The binder covers a patch of loops and short helices on a protein-tyrosine-phosphatase from Bacteroidota, where exposed hydrophobic side chains lie among acidic residues and an arginine. The structures and binding effects described here may be plausible, but all are computed rather than measured.

Target sequence: MNVLFVCLNNLCRSPIAEGILRKMYLEQGIKGKVDSAGFESFHINDAPDPCAIRITSKHGIDISQKKARLFRADDFDTFDHIFVMDIKNMQDVQEVARNEADMKKVDFLYNCIYPGKNISVPNPCSKDEKILDEIFEKLKKSCEVIASKALKINHN

Starting design, an 86-residue minibinder: SDLLDDIIAELLKEYVKKAKENGIEVDPKIFHGRPFRKLIRIARDNVKDDTDEKEIRKLVRKIIKKILKENLDEDDFEKLMKEVDN

Predicted complex (target, then binder):
Amino acid sequence: MNVLFVCLNNLCRSPIAEGILRKMYLEQGIKGKVDSAGFESFHINDAPDPCAIRITSKHGIDISQKKARLFRADDFDTFDHIFVMDIKNMQDVQEVARNEADMKKVDFLYNCIYPGKNISVPNPCSKDEKILDEIFEKLKKSCEVIASKALKINHN
Amino acid sequence: SDLLDDIIAELLKEYVKKAKENGIEVDPKIFHGRPFRKLIRIARDNVKDDTDEKEIRKLVRKIIKKILKENLDEDDFEKLMKEVDN
């Protein structure tokens, strides 16, 4: 099961989620691509935000080699599920989508733990350490739901 | 790495740096808007495996200049174009 995380700049929320899920895939023997992308051309090839690197490092996850990239239409062919962080990201993905079938792959990340609520993932890199830890734990719980789904597919 | 993305990253930073060296403020956010994203998407569809790097650079420069022209006043744009066209 191939999974893509999308946020605006691809420097904070989506690299964190990517790092968390990739670690779960490795630890649980799940096969699939895990990646992240954004929409801000000025940030192409930039490393993640220092706070994103720091919070993931606290949890044994190294994202320091991640390079920001643009979301592309062929990502709809490569990935089975595309998770957006907020309404703005949903709109940005829809502008790239080629048809309705592409958009069926897209959902809000927090719908994994709050079904149907369409709750946004706050940007943790502008928050204090306590709020950053709370966001990390919700990203982790969302990734646990995704990894559980991926395990069921691997069993079949 | 994607060659088009590498060229976009290089050239955006070059133009913003050159503008700053000439006292012209360019907000990088003008390169996050829908007009720029649309032009880059069209460029990606038109860049083929056999398109050489010089042609890609020319296309990306044309896109960046178009966005700068739409977002800078005429005097700043003309001043910047003199610096980057030489």

The binder's helix 1 runs along target residues Ser41 to Asp46, helix 2 meets target Glu40 and Phe42, and helix 3 reaches target Arg72, Asp92 and Glu95. Every substitution is in the binder, and each mutant is compared with the parent sequence, the best design up to that point.

## Mutant 1

Asn46→Glu leaves predicted affinity about the same. Neither side chain makes steady contact with the target from this helix 3 position. Binder Arg37 loses a close approach to the like-charged target Lys88, with no evident benefit, and the substitution is not kept.

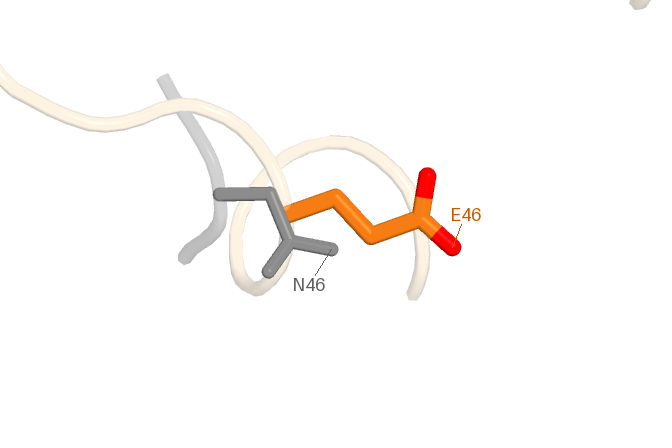
Asn46→Glu, with no target residue near enough to draw; close-ups show old side chains in gray, new ones in orange and target residues in blue. Dashes in these pictures mark polar contacts in a single prediction; a bond that most other predictions lack is treated as absent in the text.

## Mutant 2

With Ala9→Phe, predicted affinity falls sharply. The alanine in helix 1 rests against target Ile44, whereas the mutant has no reliable bound model. A phenyl ring probably needs more room than this close approach allows.

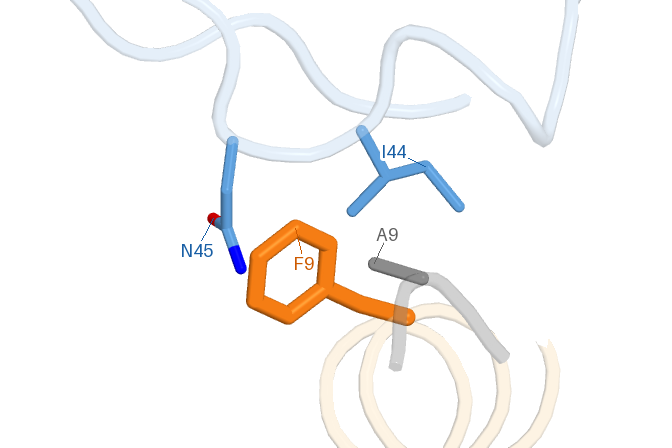
Ala9→Phe beside target Ile44 and Asn45.

## Mutant 3

Ala9→Lys, Pro28→Ala and Arg41→Tyr together rank far worse, and the binder cannot be placed with confidence. In the parent sequence, Ala9 meets target Ile44, Pro28 lies against target Phe42, and Arg41 grazes target Glu95 and Val96. Crowding at position 9 would fit the previous result, but any of the three could contribute.

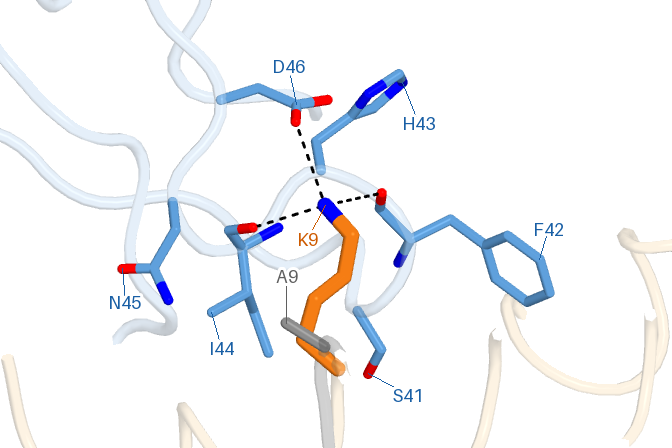
Ala9→Lys with target residues Ser41 through Asp46.

## Mutant 4

Phe36→Tyr makes little difference to the ranking. This helix 3 ring still sits against target Ser41, and its new hydroxyl allows a hydrogen bond to that serine. Binder Arg37 gains a salt bridge to target Glu95 but leaves target Phe39, while binder His32 loses its hydrogen bond to target Glu40. Gains and losses may cancel, and phenylalanine stays.

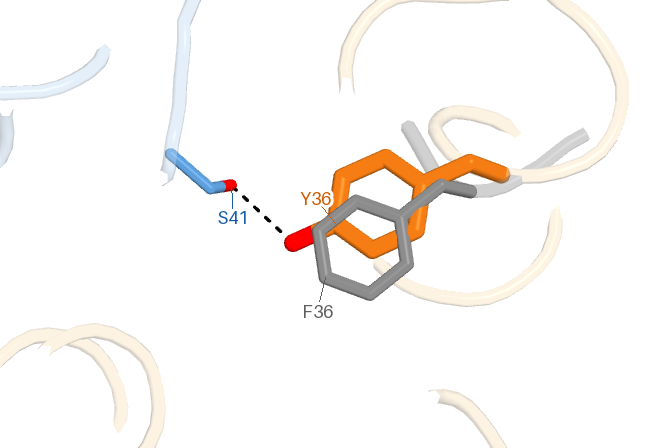
Phe36→Tyr next to target Ser41.

## Mutant 5

Predicted affinity holds steady with Arg44→Tyr. The helix 3 arginine lies against target Arg72, placing two positive charges together. Tyrosine removes that pairing and contacts both target Leu70 and Arg72, but binder Arg37 loses touch with target Phe39. The apparently better chemistry brings no net gain and is not carried forward.

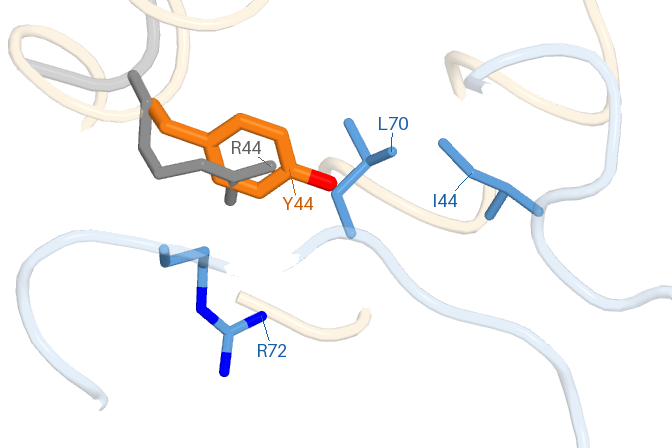
Arg44→Tyr among target Ile44, Leu70 and Arg72.

## Mutant 6

Ala9→Gly with Phe77→Tyr is expected to help. Glycine only brushes target Ser41 and Ile44, while binder Lys13 gains hydrogen bonds to the backbone of target Phe42 and Ile44. Removing the methyl group may let helix 1 settle closer. Position 77, in helix 5, has no steady target contact with either ring, but its share cannot be separated out. Both substitutions enter the parent sequence.

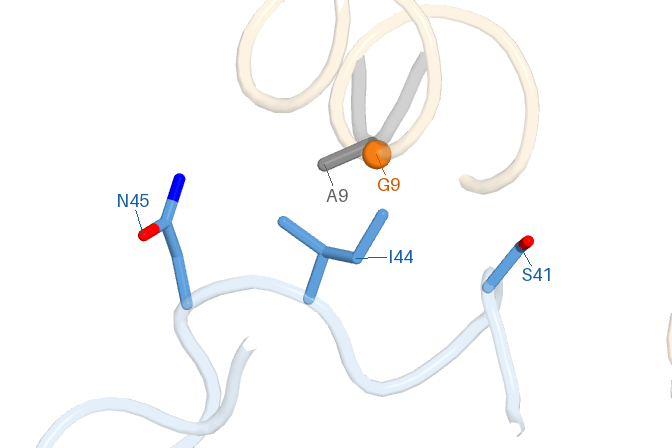
Ala9→Gly near target Ser41, Ile44 and Asn45.

## Mutant 7

Combining Phe31→Arg and Arg34→Glu is expected to hurt badly, and no dependable complex emerges. Binder Phe31 only skims target Ser41, whereas binder Arg34 forms a salt bridge with target Glu95. Reversing that charge could turn attraction into repulsion, though losing the phenylalanine might also unsettle helix 2.

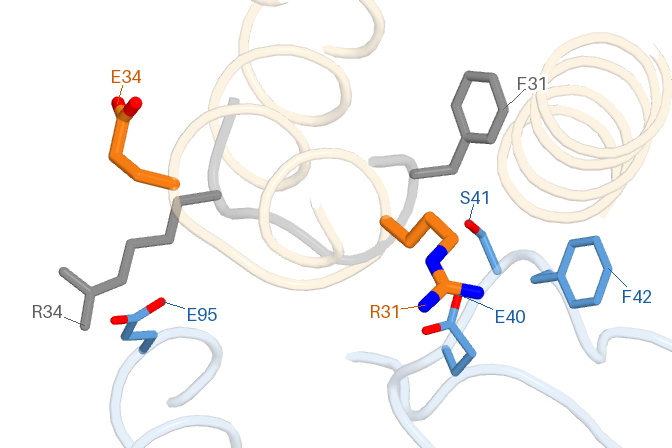
Phe31→Arg and Arg34→Glu with target Glu40, Ser41, Phe42 and Glu95.

## Mutant 8

Predicted affinity falls steeply for Asp5→Phe plus Ile8→Arg. Both original helix 1 residues contact target Ile44, and without them the binding mode is uncertain. The pair removes an acid near target Arg72 and puts a positive charge by a hydrophobic side chain; either could be costly.

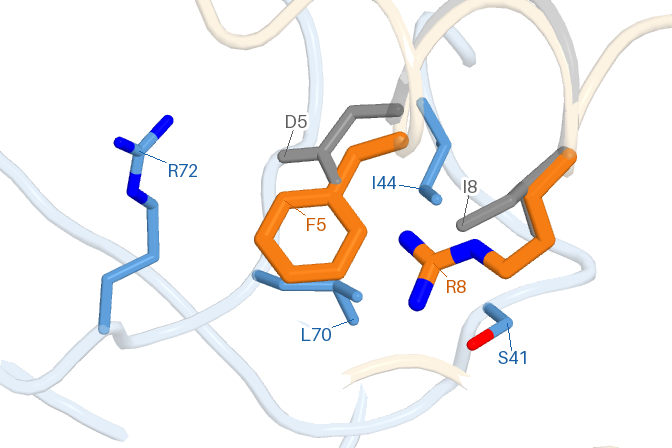
Asp5→Phe and Ile8→Arg laid onto the earlier design's pose, with target Ser41, Ile44, Leu70 and Arg72.

## Mutant 9

Arg37→Tyr ranks much worse, with no convincing placement on the target. From helix 3, the arginine lies against target Phe39 and pairs with target Asp92. Tyrosine could offer packing but cannot make the salt bridge, which suggests that charge and flexible reach matter here.

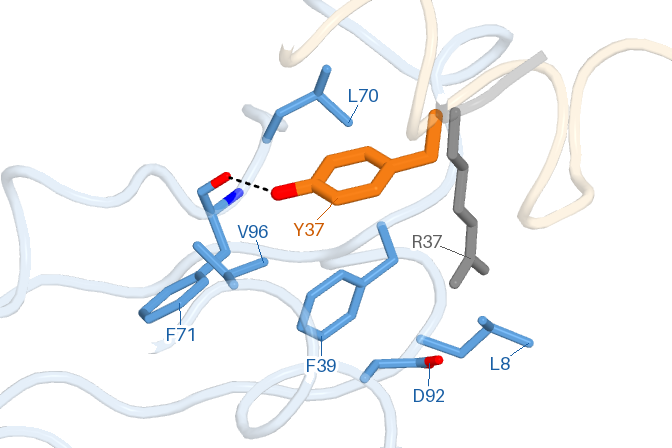
Arg37→Tyr with target Leu8, Phe39, Leu70, Phe71, Asp92 and Val96.

## Mutant 10

Leu12→Gly, Pro28→Leu and Phe36→Leu bring a large fall in predicted affinity and leave the complex poorly defined. In the parent sequence, Leu12 touches target Ser41 and Phe42, Pro28 touches target Phe42, and Phe36 touches target Ser41. Reshaping all three probably spoils the fit around these target residues, though no single substitution can be blamed.

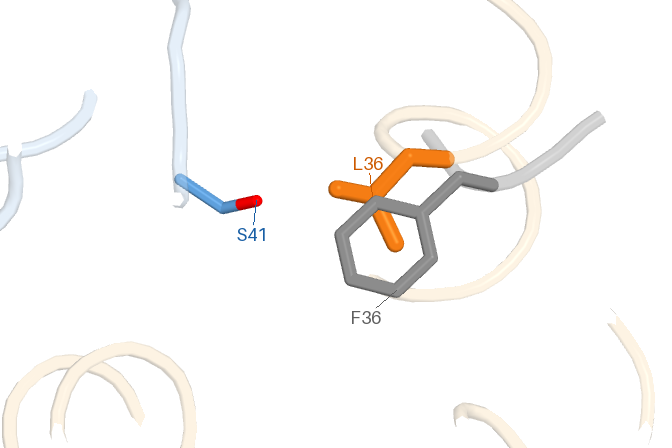
Phe36→Leu beside target Ser41.

## Mutant 11

Predicted affinity rises with Asn46→Glu, Asp52→Ser and Asp85→Gly, and all three are carried forward. None of these positions, one in helix 3 and two in loops, contacts the target steadily before or after, so contacts do not explain the gain. Asn46→Glu alone was neutral in an earlier parent sequence, hinting at the loop substitutions or the combination.

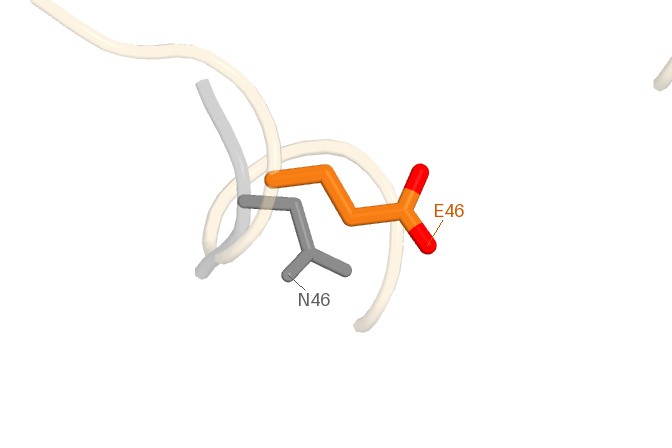
Asn46→Glu, with no target residue close enough to be drawn.

## Mutant 12

Lys13→Met is expected to hurt severely. The helix 1 lysine lies along target Phe42, hydrogen-bonds to the backbone of target Phe42 and Ile44, and forms a salt bridge with target Asp46. Methionine has similar reach but no charged amino group, which likely explains why the mutant lacks a credible bound model.

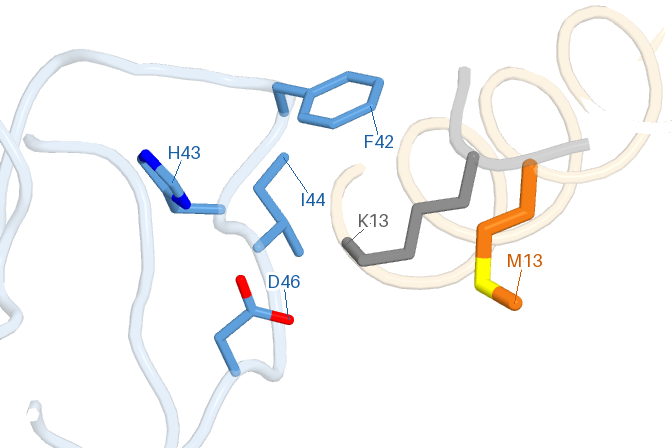
Lys13→Met with target Phe42, His43, Ile44 and Asp46.

## Mutant 13

Ile63→Met ranks far better and joins the parent sequence. Neither residue at this helix 4 position makes steady target contact, yet binder His32 now rests on target Ser41 and hydrogen-bonds to the backbone of target Phe42. The unbranched methionine may adjust packing within the binder and thereby shift helix 2.

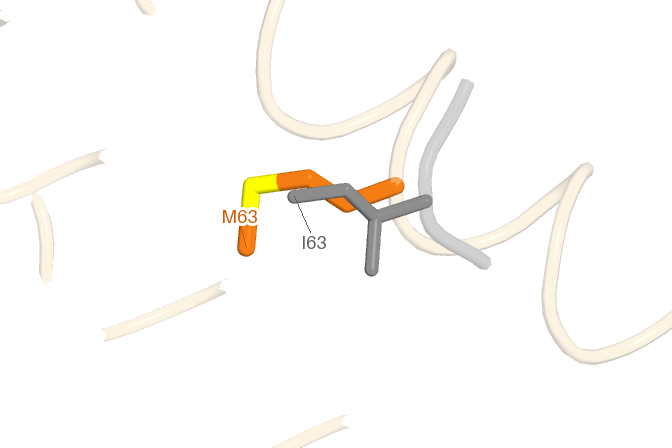
Ile63→Met, with no target residue within drawing range.

## Mutant 14

With Asp5→Tyr, Asp6→Asn and Gly9→Leu, predicted affinity falls a long way and the binder's position becomes uncertain. In the parent sequence, Asp5 pairs with target Arg72, Asp6 hydrogen-bonds to target Asn45, and Gly9 grazes target Ser41 and Ile44. Both the loss of acidic groups and added bulk at position 9 are plausible causes.

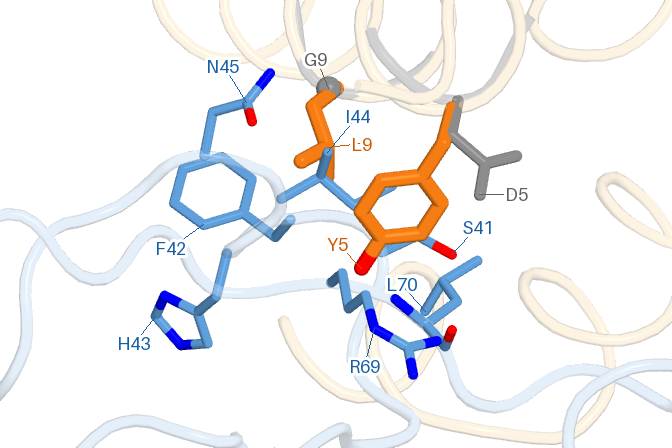
Asp5→Tyr and Gly9→Leu laid onto the earlier design's pose, with target Ser41 through Asn45, Arg69 and Leu70.

## Mutant 15

The pair Asp5→Tyr and Leu12→Phe ranks far worse, giving no trustworthy complex. Tyrosine cannot reproduce the aspartate's salt bridge to target Arg72, and phenylalanine may overfill the leucine's place against target Ser41 and Phe42. Every mutant lacking binder Asp5 so far fares poorly, but each carries other substitutions too.

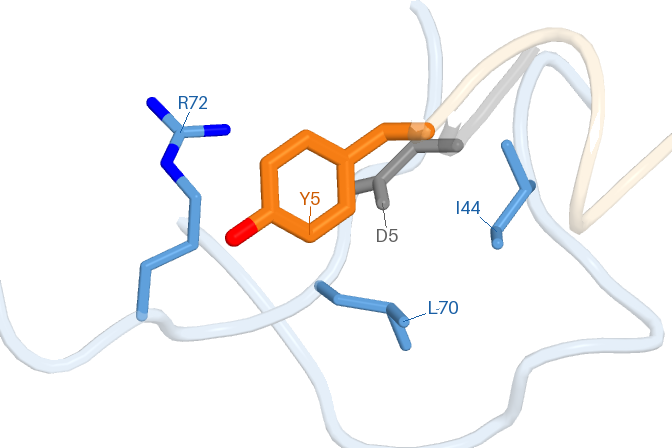
Asp5→Tyr near target Ile44, Leu70 and Arg72.

## Mutant 16

On its own, Ile8→Arg makes predicted affinity fall sharply, with no well-defined binding mode. Binder Ile8 makes a hydrophobic contact with target Ile44, which a long, charged side chain probably suits poorly. This substitution could therefore be enough to account for mutant 8.

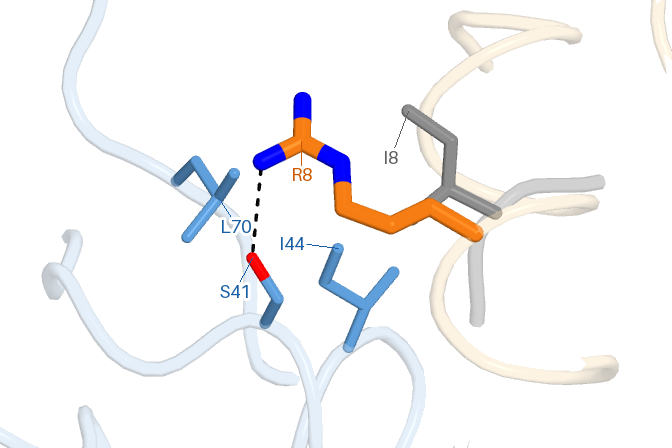
Ile8→Arg with target Ser41, Ile44 and Leu70.

## Mutant 17

Ala19→Gly ranks level with the parent sequence and is not kept. This part of helix 1 has no steady target contact with either residue, so removing the methyl group appears to matter little.

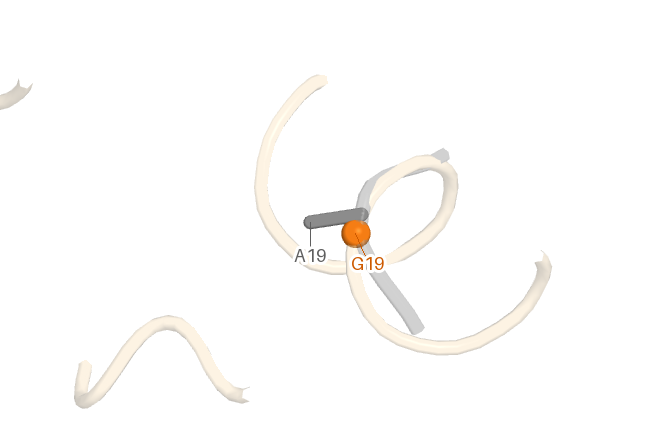
Ala19→Gly, with no target residue near enough to show.

## The resulting design

The best design is mutant 13, which carries Ala9→Gly, Asn46→Glu, Asp52→Ser, Ile63→Met, Phe77→Tyr and Asp85→Gly. It ranks far better than the starting design, and its interface is predicted with confidence.

Final sequence: SDLLDDIIGELLKEYVKKAKENGIEVDPKIFHGRPFRKLIRIARDEVKDDTSEKEIRKLVRKMIKKILKENLDEDDYEKLMKEVGN

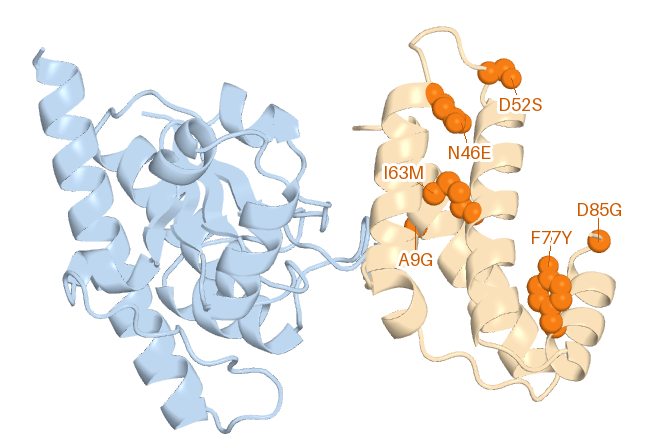
The whole final complex, with the target in pale blue, the binder in pale orange and side chains that differ from the start as orange spheres.

## What this target wants

The predictions favor close nonpolar packing around target Ser41, Phe42 and Ile44, supplied by binder Ile8, Leu12, Val16, Pro28 and Phe36; tyrosine is also tolerated at position 36. Binder position 9 appears to need a very small residue, and binder His32 adds hydrogen bonds to the target backbone.

Around this center, they favor complementary charges. Binder Lys13 engages target Asp46 and the nearby backbone, and binder Arg37 pairs with target Asp92; replacing either alone is strongly disfavored. Less firmly established are binder Arg34 against target Glu95, binder Asp2 and Asp5 against target Arg72, and binder Asp6 against target Asn45.

The changes to avoid are bulk at binder position 9, arginine at 8, and loss of positive charge at 13 or 37. Positions away from the interface deserve attention too, since methionine at binder position 63 gives a large predicted gain without steady contact with the target.